Mutating an antibody against archaeal PurS

The target is PurS, an archaeal subunit of phosphoribosylformylglycinamidine synthase, an enzyme of purine biosynthesis. Its site runs from helical Lys69, Glu72, Glu73 and Leu74 into a loop.

Target sequence: MARASNGKFLVQVIIENKPYINDPEGETIHRDLVVKGGYSDVKAVRSAKMLKMTVNAGSEKEAEKTVQKLCEELRIFNPVVSNCTIKAQKAD

Starting antibody Fv: VH: EVQLVESGGGLVQPGGSLRLSCSASGFTFDDFYMHWVRQVPGKGLVWISFTSNDGGSTAYADSVRGRFIISRDNAKNTLYLEMNNLRGEDTAVYYCARDAGILGDWGQGTLVTVSS VL: DIQLTQSPDSLAVSLGERATINCKSSQSLYNILRNRSFLNWYQQRPGQPPRLLIHWASSRASGVPDRFSGSGFGTDFTLTITSLQAEDVAIYYCQQDLTTRLTFGQGTKLEIK

In silico complex, binder last:
């Protein structure tokens, strides 16, 4: 049951490949930039995409549920190969 | 090998109810969204309903909203469609389909006939 | 909902010749985050469930012969079958999955002339 919004939340959506799925962008950054730049103590690089959404909602949990639903319904990520991590906090 | 087997179809009178099942095997069921799609004999494919991998999100075609309920039991690897207040236009073959980012895996279908 | 209109509704083509089926969408099927057009093609032979042929407008599914090809972007898409064979007699559907609310074209019946 949706309620009238009394709050504004910043919701961070992080989309990244599951650990056992290759991340070619991260591998290229690690090999061709970081290691070649002299930072060989960095043993791995993984990349992710972050979306920041401003959401009107009655609570953090309501904001997270709204964003979870839209990510699934609008095919923002492929759940077979990627993780979608959602965290809300009160805006300003 | 991905397998999807629908069951529960049959003959039912208008206003009646049926519950369809789709038994899944050969893959990790709760990693995938699932859909129901129907086809009136001799006619085209029509999407009916969707559920997310944990069942938390659902959607329905307008023609069945309020009458059909999609659900899943991930412990039993089974997708369900509860069909209520059935009408003649609901007569169709009902397919379940696995959404792996595309609908590449379909069951054989189960026939529902709504007739007096 | 996103409407898909196929043309023609039916066609007859001689063995070994080329068949072309068009699909037009009421809105763009391009997903900028995935960098793909979410338009798929299915083949359905009598008494069988649909078989995926093409996904993302132009990618052939596993086991699909290379005489099947897809093209297009945004709203206008084409399925092409070259060197038509007897087993290609079927109904062909385009389908969009831009969201989880799917729609299908009305179908195109392909026959041997």
């Amino acid at each position: 049951m949706a309620r009238a919004s009394n709050g504004k939340f910043l919701v961070q959506v992080i989309i990244e490949n599951k650990p056992y799925i290759n991340d070619p962008e991260g591998e290229t950054i690690h090999r061709d930039l970081v290691v070649k730049g002299g930072y060989s103590d960095v043993k791995a690089v993984r990349s992710a995409k972050m979306l920041k959404m401003t959401v009107n909602a009655g609570s953090e949990k309501e904001a997270e549920k709204t964003v979870q639903k839209l990510c699934e319904e609008l095919r923002i990520f492929n759940p077979v190969v990627s993780n979608c991590t959602i965290k809300a906090q009160k805006a300003d | 090998e991905v397998q999807l087997v629908e069951s529960g179809g049959g003959l039912v009178q208008p206003g009646g109810s049926l519950r369809l099942s789709c038994s899944a095997s050969g893959f990790t069921f709760d990693d995938f969204y699932m859909h129901w799609v129907r086809q009136v004999p001799g006619k085209g494919l029509v999407w009916i309903s969707f559920t997310s991998n944990d069942g938390g999100s659902t959607a329905y075609a307008d023609s069945v909203r309020g009458r059909f309920i999609i659900s899943r039991d991930n412990a039993k690897n089974t997708l369900y469609l509860e069909m209520n207040n059935l009408r003649g236009e609901d007569t169709a073959v009902y397919y379940c389909a696995r959404d792996a980012g595309i609908l590449g895996d379909w069951g054989q279908g189960t026939l529902v006939t709504v007739s007096s | 909902d996103i409407q898909l209109t196929q043309s023609p509704d039916s066609l007859a083509v001689s063995l070994g010749e080329r068949a072309t089926i068009n699909c037009k969408s009421s809105q763009s099927l391009y997903n900028i985050l995935r960098n793909r057009s979410f338009l798929n093609w299915y083949q359905q032979r009598p008494g069988q469930p649909p078989r995926l042929l093409i996904h993302w407008a132009s990618s052939r599914a596993s086991g699909v012969p290379d005489r099947f090809s897809g093209s297009g972007f945004g709203t206008d898409f084409t399925l092409t079958i070259t060197s038509l064979q007897a087993e290609d007699v079927a109904i062909y559907y385009c389908q969009q999955d831009l969201t989880t609310r799917l729609t299908f074209g009305q179908g195109t019946k392909l026959e041997i002339k």

The loop spans Arg75 to Val80, with Lys18 and the strand residues Lys49 and Leu51 nearby. Residues marked heavy or light are the antibody's, numbered sequentially along each chain; unmarked ones are the target's. All structures and binding effects here are model predictions, not experimental findings. Each step is compared with the working design, the best so far.

Step 1 changes heavy Asp99 to Asn and heavy Gly101 to Phe, both in CDR-H3. The aspartate forms a salt bridge with Arg75, and the glycine grazes Arg75 and Asn78. Does the antibody bind better with this pair?

Result: No, predicted binding is about the same, and the starting design stays. Heavy Asn99 loses the bridge, but light Asp97 forms one with Arg75. Heavy Phe101 packs against Arg75 and Asn78 and hydrogen-bonds to Arg75 through its backbone. These gains may offset the loss.

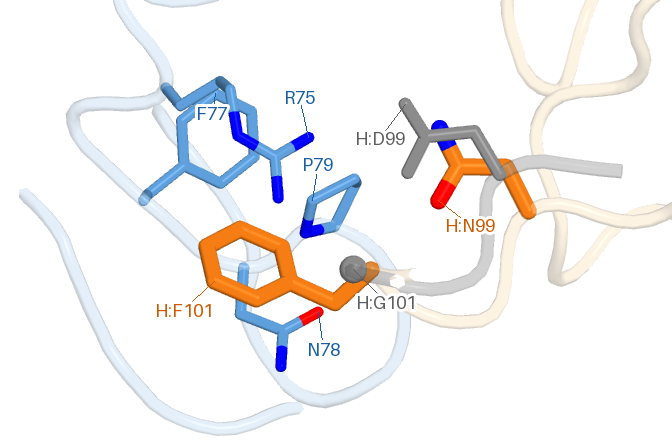
Heavy Asp99 to Asn and Gly101 to Phe near Arg75 and Asn78, with old side chains gray, new ones orange and target residues blue. Only one of the repeated predictions is pictured each time, with dashes for its possible hydrogen bonds; some don't hold up in repeat predictions, and the text doesn't count them.

Step 2 changes heavy Phe50 to Tyr in CDR-H2 and light Leu102 to Ile in CDR-L3. The old residues brush Glu73 and Arg75, respectively. Should these mutations be avoided?

Result: Yes, predicted binding drops. The model finds no reliable pose, so contacts cannot show whether the added hydroxyl or the shifted branch is responsible.

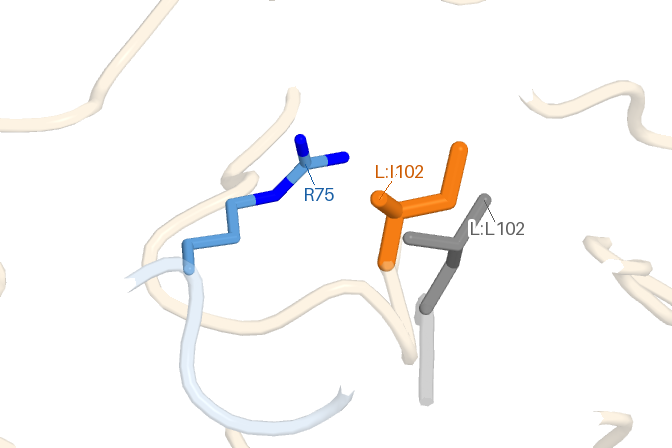
Light Leu102 to Ile beside Arg75.

Step 3 changes heavy Ser57 to Leu in CDR-H2 and light Asn31 to Ser in CDR-L1. The serine hydrogen-bonds to Glu72, while the asparagine lightly touches Leu74 and Arg75. Does this cost any binding?

Result: Yes, binding is predicted to weaken, and the complex is not placed with confidence. Leucine's side chain cannot hydrogen-bond to a carboxylate, a plausible cause, though the light mutation may contribute.

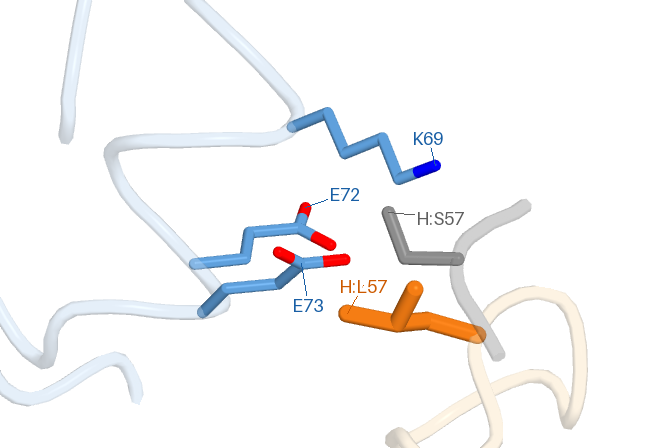
Heavy Ser57 to Leu near Lys69, Glu72 and Glu73.

Step 4 changes light Thr100 to Val in CDR-L3. The threonine packs against Glu73, and their backbones share a hydrogen bond. Is it correct to say that this variant outperforms the working design?

Result: Correct, it is predicted to bind better and becomes the working design. Valine keeps both contacts, and the heavy Thr58 backbone gains a hydrogen bond to Lys69. Valine has threonine's shape with a methyl replacing the hydroxyl, which may suit the hydrocarbon part of Glu73.

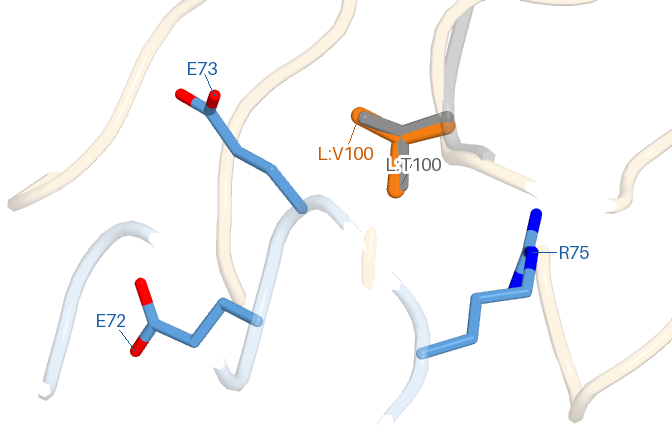
Light Thr100 to Val near Glu72, Glu73 and Arg75.

Step 5 changes heavy Asp31 to Asn and heavy Tyr33 to Val in CDR-H1. The aspartate skims Pro79 and Val80, and the tyrosine rests against Glu72 and Pro79. Does binding improve?

Result: No, predicted binding is far worse, with no dependable pose. Valine is probably too short to replace a ring that spans helix and loop, although that mutation is not tested alone.

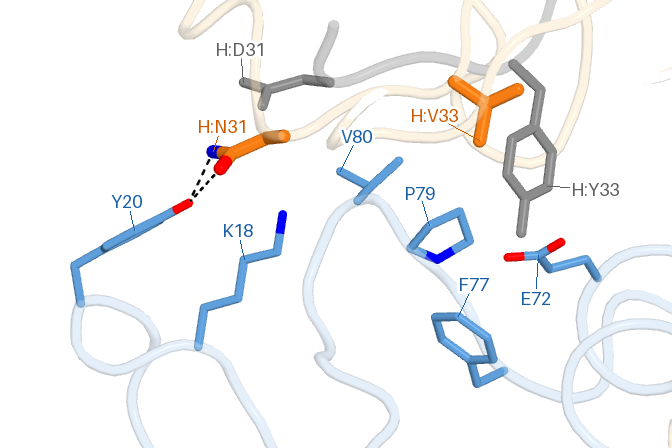
Heavy Tyr33 to Val and Asp31 to Asn near Glu72, Pro79 and Val80.

Step 6 changes heavy Thr58 to Tyr in CDR-H2 and light Val100 to Asn. The threonine's backbone bonds to Lys69, and the valine holds Glu73. Is this pair one to avoid?

Result: Yes, modelled binding falls. Light Asn100 keeps the Glu73 contacts, packs against Arg75 and hydrogen-bonds to both Arg75 and the Glu72 backbone, and other residues gain contacts too. Heavy Tyr58, however, loses Lys69 and only grazes Glu73. That loss, or the cost of stripping water from an amide, may outweigh the additions.

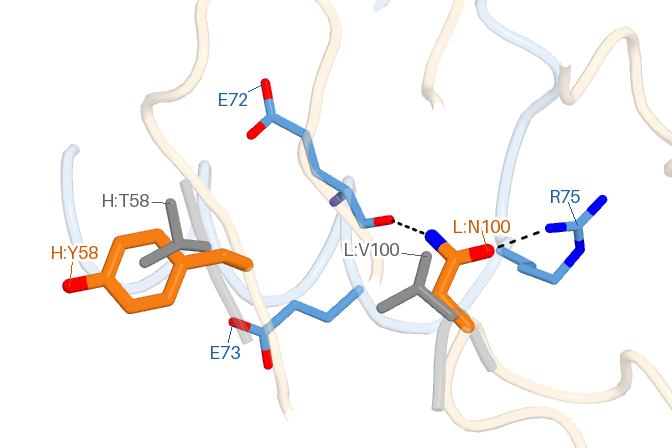
Light Val100 to Asn and heavy Thr58 to Tyr near Glu72, Glu73 and Arg75.

Step 7 changes heavy His35 to Trp in CDR-H1 and light Val100 to Tyr. The histidine has marginal contact with Arg75, and the valine lies against Glu73. Is there a cost in binding?

Result: Yes, the predicted loss is large, and no convincing pose emerges. Both replacements are bulkier, so either could crowd the interface.

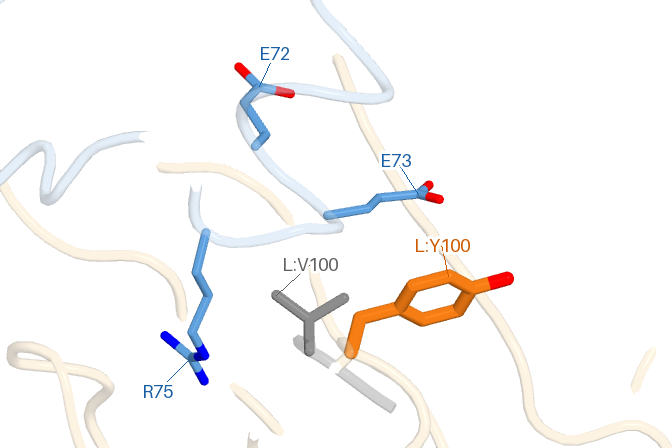
Light Val100 to Tyr, laid onto the earlier design's pose, near Glu72, Glu73 and Arg75.

Step 8 changes heavy Ala100 to Leu in CDR-H3 and light Val100 to Phe. The alanine brushes Asn78 and Val80, while the valine again starts against Glu73. Would it be correct to say this variant beats the working design?

Result: Incorrect, it is predicted to underperform badly, and its pose is uncertain. Two setbacks with rings at light position 100 suggest limited room there, but each comes with a second enlarging mutation.

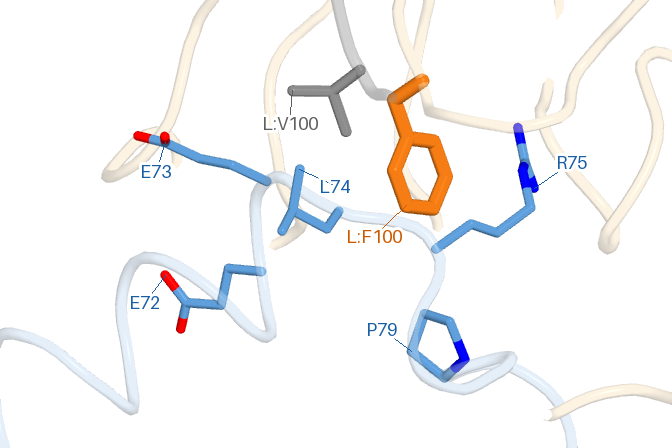
Light Val100 to Phe near Glu72, Glu73 and Arg75.

Step 9 changes heavy Ser52 to Asp in CDR-H2, where the serine just reaches Glu72. Does the antibody bind better with aspartate?

Result: No, predicted binding is worse. Heavy Asp52 presses against the likewise negative Glu72. Heavy Asp54 no longer sits close to that glutamate, and heavy Thr58 loses its bond to Lys69. Charge repulsion probably shifts the loop.

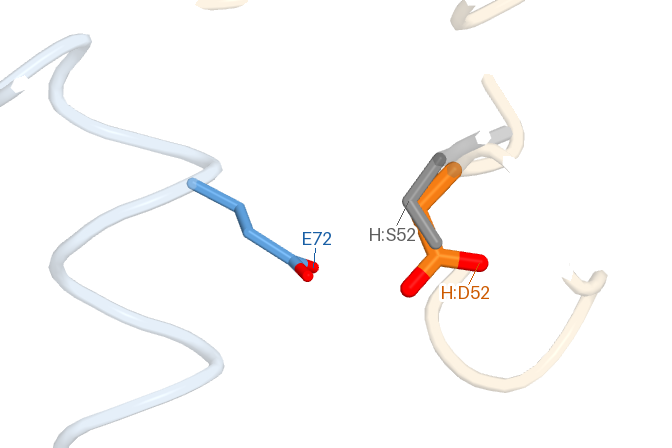
Heavy Ser52 to Asp beside Glu72.

Step 10 changes light Leu98 to Thr in CDR-L3. The leucine makes only glancing contact with Leu74 and Arg75. Should this mutation be avoided?

Result: Not necessarily; it is neutral in the prediction, and the working design stands. Threonine stays just as peripheral, which may explain the tolerance. Arg75 gains a bond from the light Thr99 backbone and packing from light Val100, without evident benefit.

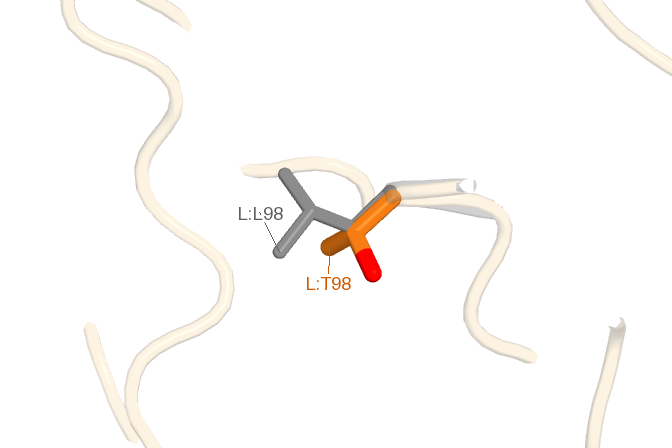
Light Leu98 to Thr, with no target residue close enough to be drawn.

Step 11 changes light Arg34 to Gln in CDR-L1 and light Asp97 to Ala in CDR-L3. The arginine skirts the stretch from Arg75 to Asn78, and the aspartate's backbone hydrogen-bonds to Arg75. Does the pair cost any binding?

Result: No, it gains predicted binding and is carried forward. Light Gln34 hydrogen-bonds to the Arg75 backbone, and light Ala97 keeps the existing bond, which needs no carboxylate. Removing a positive charge near Arg75 may also help, but the two mutations cannot be credited separately.

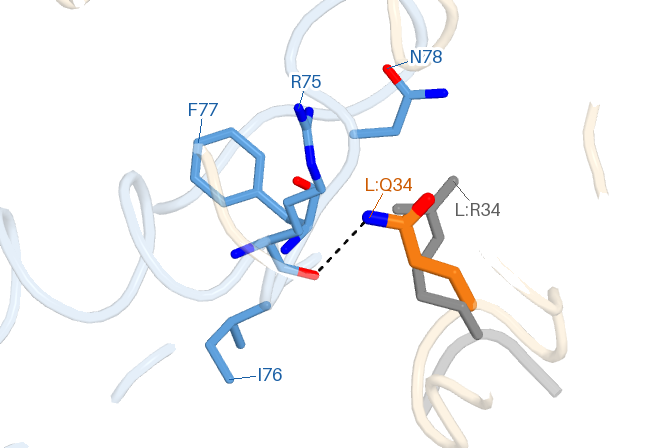
Light Arg34 to Gln beside Arg75, Ile76, Phe77 and Asn78.

Step 12 changes light Leu102 to Tyr, replacing a side chain that hardly meets Arg75. Is it correct that this variant outperforms the working design?

Result: Incorrect, it is predicted to underperform. Tyrosine packs against Arg75 and hydrogen-bonds to it, so the contacts do not explain the decline. With step 2, this hints that leucine's particular shape matters here.

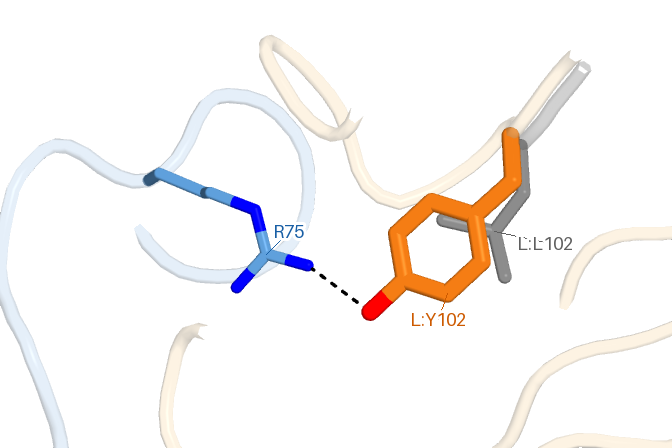
Light Leu102 to Tyr beside Arg75.

Step 13 changes heavy Asp99 to Ser and light Leu98 to Val. The aspartate makes the salt bridge to Arg75, and the leucine grazes Leu74 and Arg75. Is binding better with these mutations?

Result: No, predicted binding is much worse. Heavy Ser99 scarcely reaches Arg75, and light Val98 remains peripheral. Heavy Ala100 gains packing against Val80, while light Leu33 loses contact with Leu51. The missing bridge is the likelier cause: unlike in step 1, light position 97 is now alanine and cannot supply another.

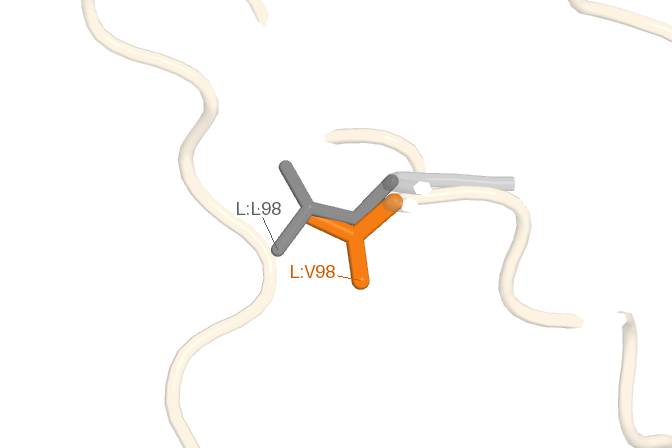
Light Leu98 to Val, with no target residue near enough to appear.

Step 14 changes light Gln34 to Arg and light Val100 to Pro. The old residues hydrogen-bond to the backbones of Arg75 and Glu73, respectively. Should these mutations be avoided?

Result: Yes, predicted binding drops sharply, with no trustworthy pose. Proline lacks a backbone NH and constrains the loop, so it may break the Glu73 bond. Restoring a positive charge near Arg75 could add to the damage.

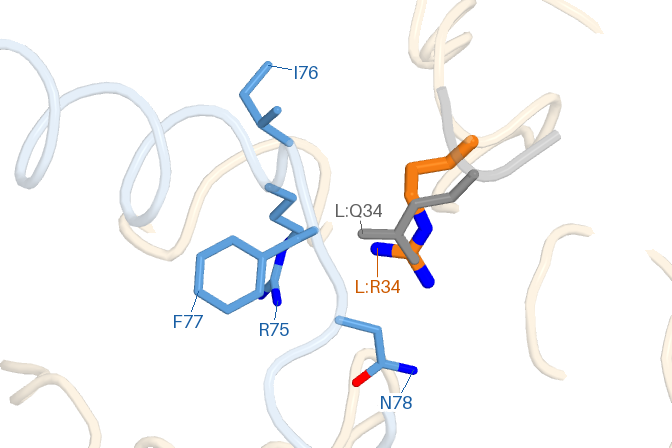
Light Gln34 to Arg beside Arg75, Ile76, Phe77 and Asn78.

Step 15 changes heavy Asn53 to Thr in CDR-H2 and light Ser37 to Thr in CDR-L1. The asparagine brushes Glu72, and the serine has no steady target contact. Is any binding sacrificed?

Result: No, predicted binding improves, and both mutations are kept. Heavy Thr53 packs against Pro79, and the heavy Ala100 backbone gains a hydrogen bond to Asn78. Threonine's methyl plausibly suits the proline ring. Light Thr37 still makes no steady contact, though it could act indirectly.

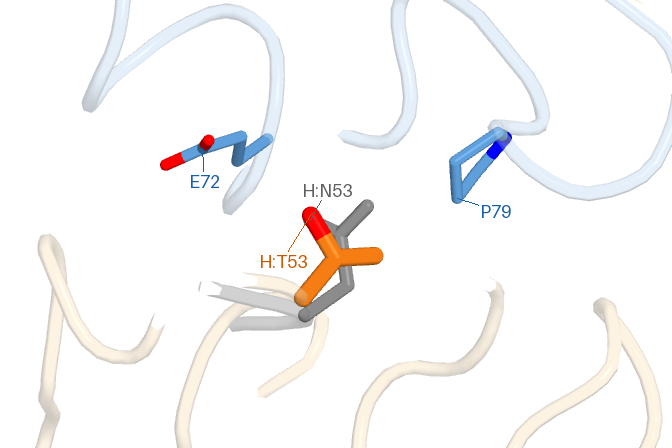
Heavy Asn53 to Thr near Glu72 and Pro79.

This last variant is the best overall, combining heavy Thr53 with light Gln34, Thr37, Ala97 and Val100. It is predicted to bind far better than the start, with moderate confidence in the modelled interface.

Final sequence: VH: EVQLVESGGGLVQPGGSLRLSCSASGFTFDDFYMHWVRQVPGKGLVWISFTSTDGGSTAYADSVRGRFIISRDNAKNTLYLEMNNLRGEDTAVYYCARDAGILGDWGQGTLVTVSS VL: DIQLTQSPDSLAVSLGERATINCKSSQSLYNILQNRTFLNWYQQRPGQPPRLLIHWASSRASGVPDRFSGSGFGTDFTLTITSLQAEDVAIYYCQQALTVRLTFGQGTKLEIK

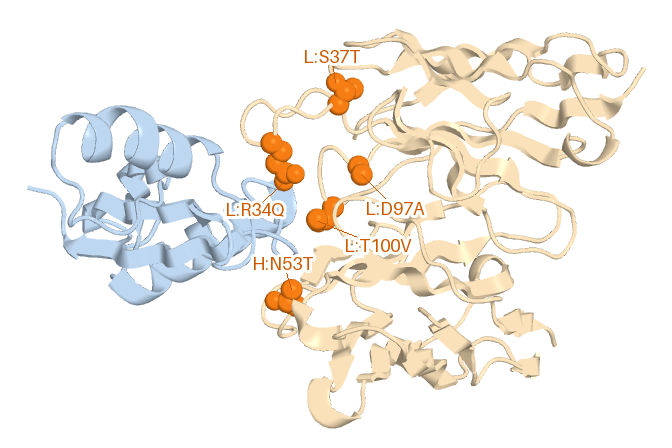
The whole final complex, with the target pale blue, the binder pale orange and side chains that differ from the start as orange spheres.

The predictions favor a binder organized around Arg75. It takes an acidic partner at heavy Asp99, aromatic packing from light Phe38 and a backbone bond from light Ala97, while the neutral amides of light Asn31 and Gln34 bond to its backbone. Along the helix, the favored residues are a compact light Val100 against Glu73, light Thr99 against Leu74 and a small hydrogen-bonding heavy Ser57 at Glu72, with the heavy Thr58 backbone reaching Lys69. Pro79 and Val80 take packing from the rings of heavy Tyr33 and Phe32 and from heavy Thr53, while hydrophobic light Leu33 covers Lys49, Leu51 and Ile76.

The predictions argue against another acid beside Glu72 and against tyrosine at light position 102, despite its extra contacts. On the less certain evidence of paired mutations, they also disfavor rings or proline at light position 100, shrinking heavy Tyr33, and leaving Arg75 without a salt bridge.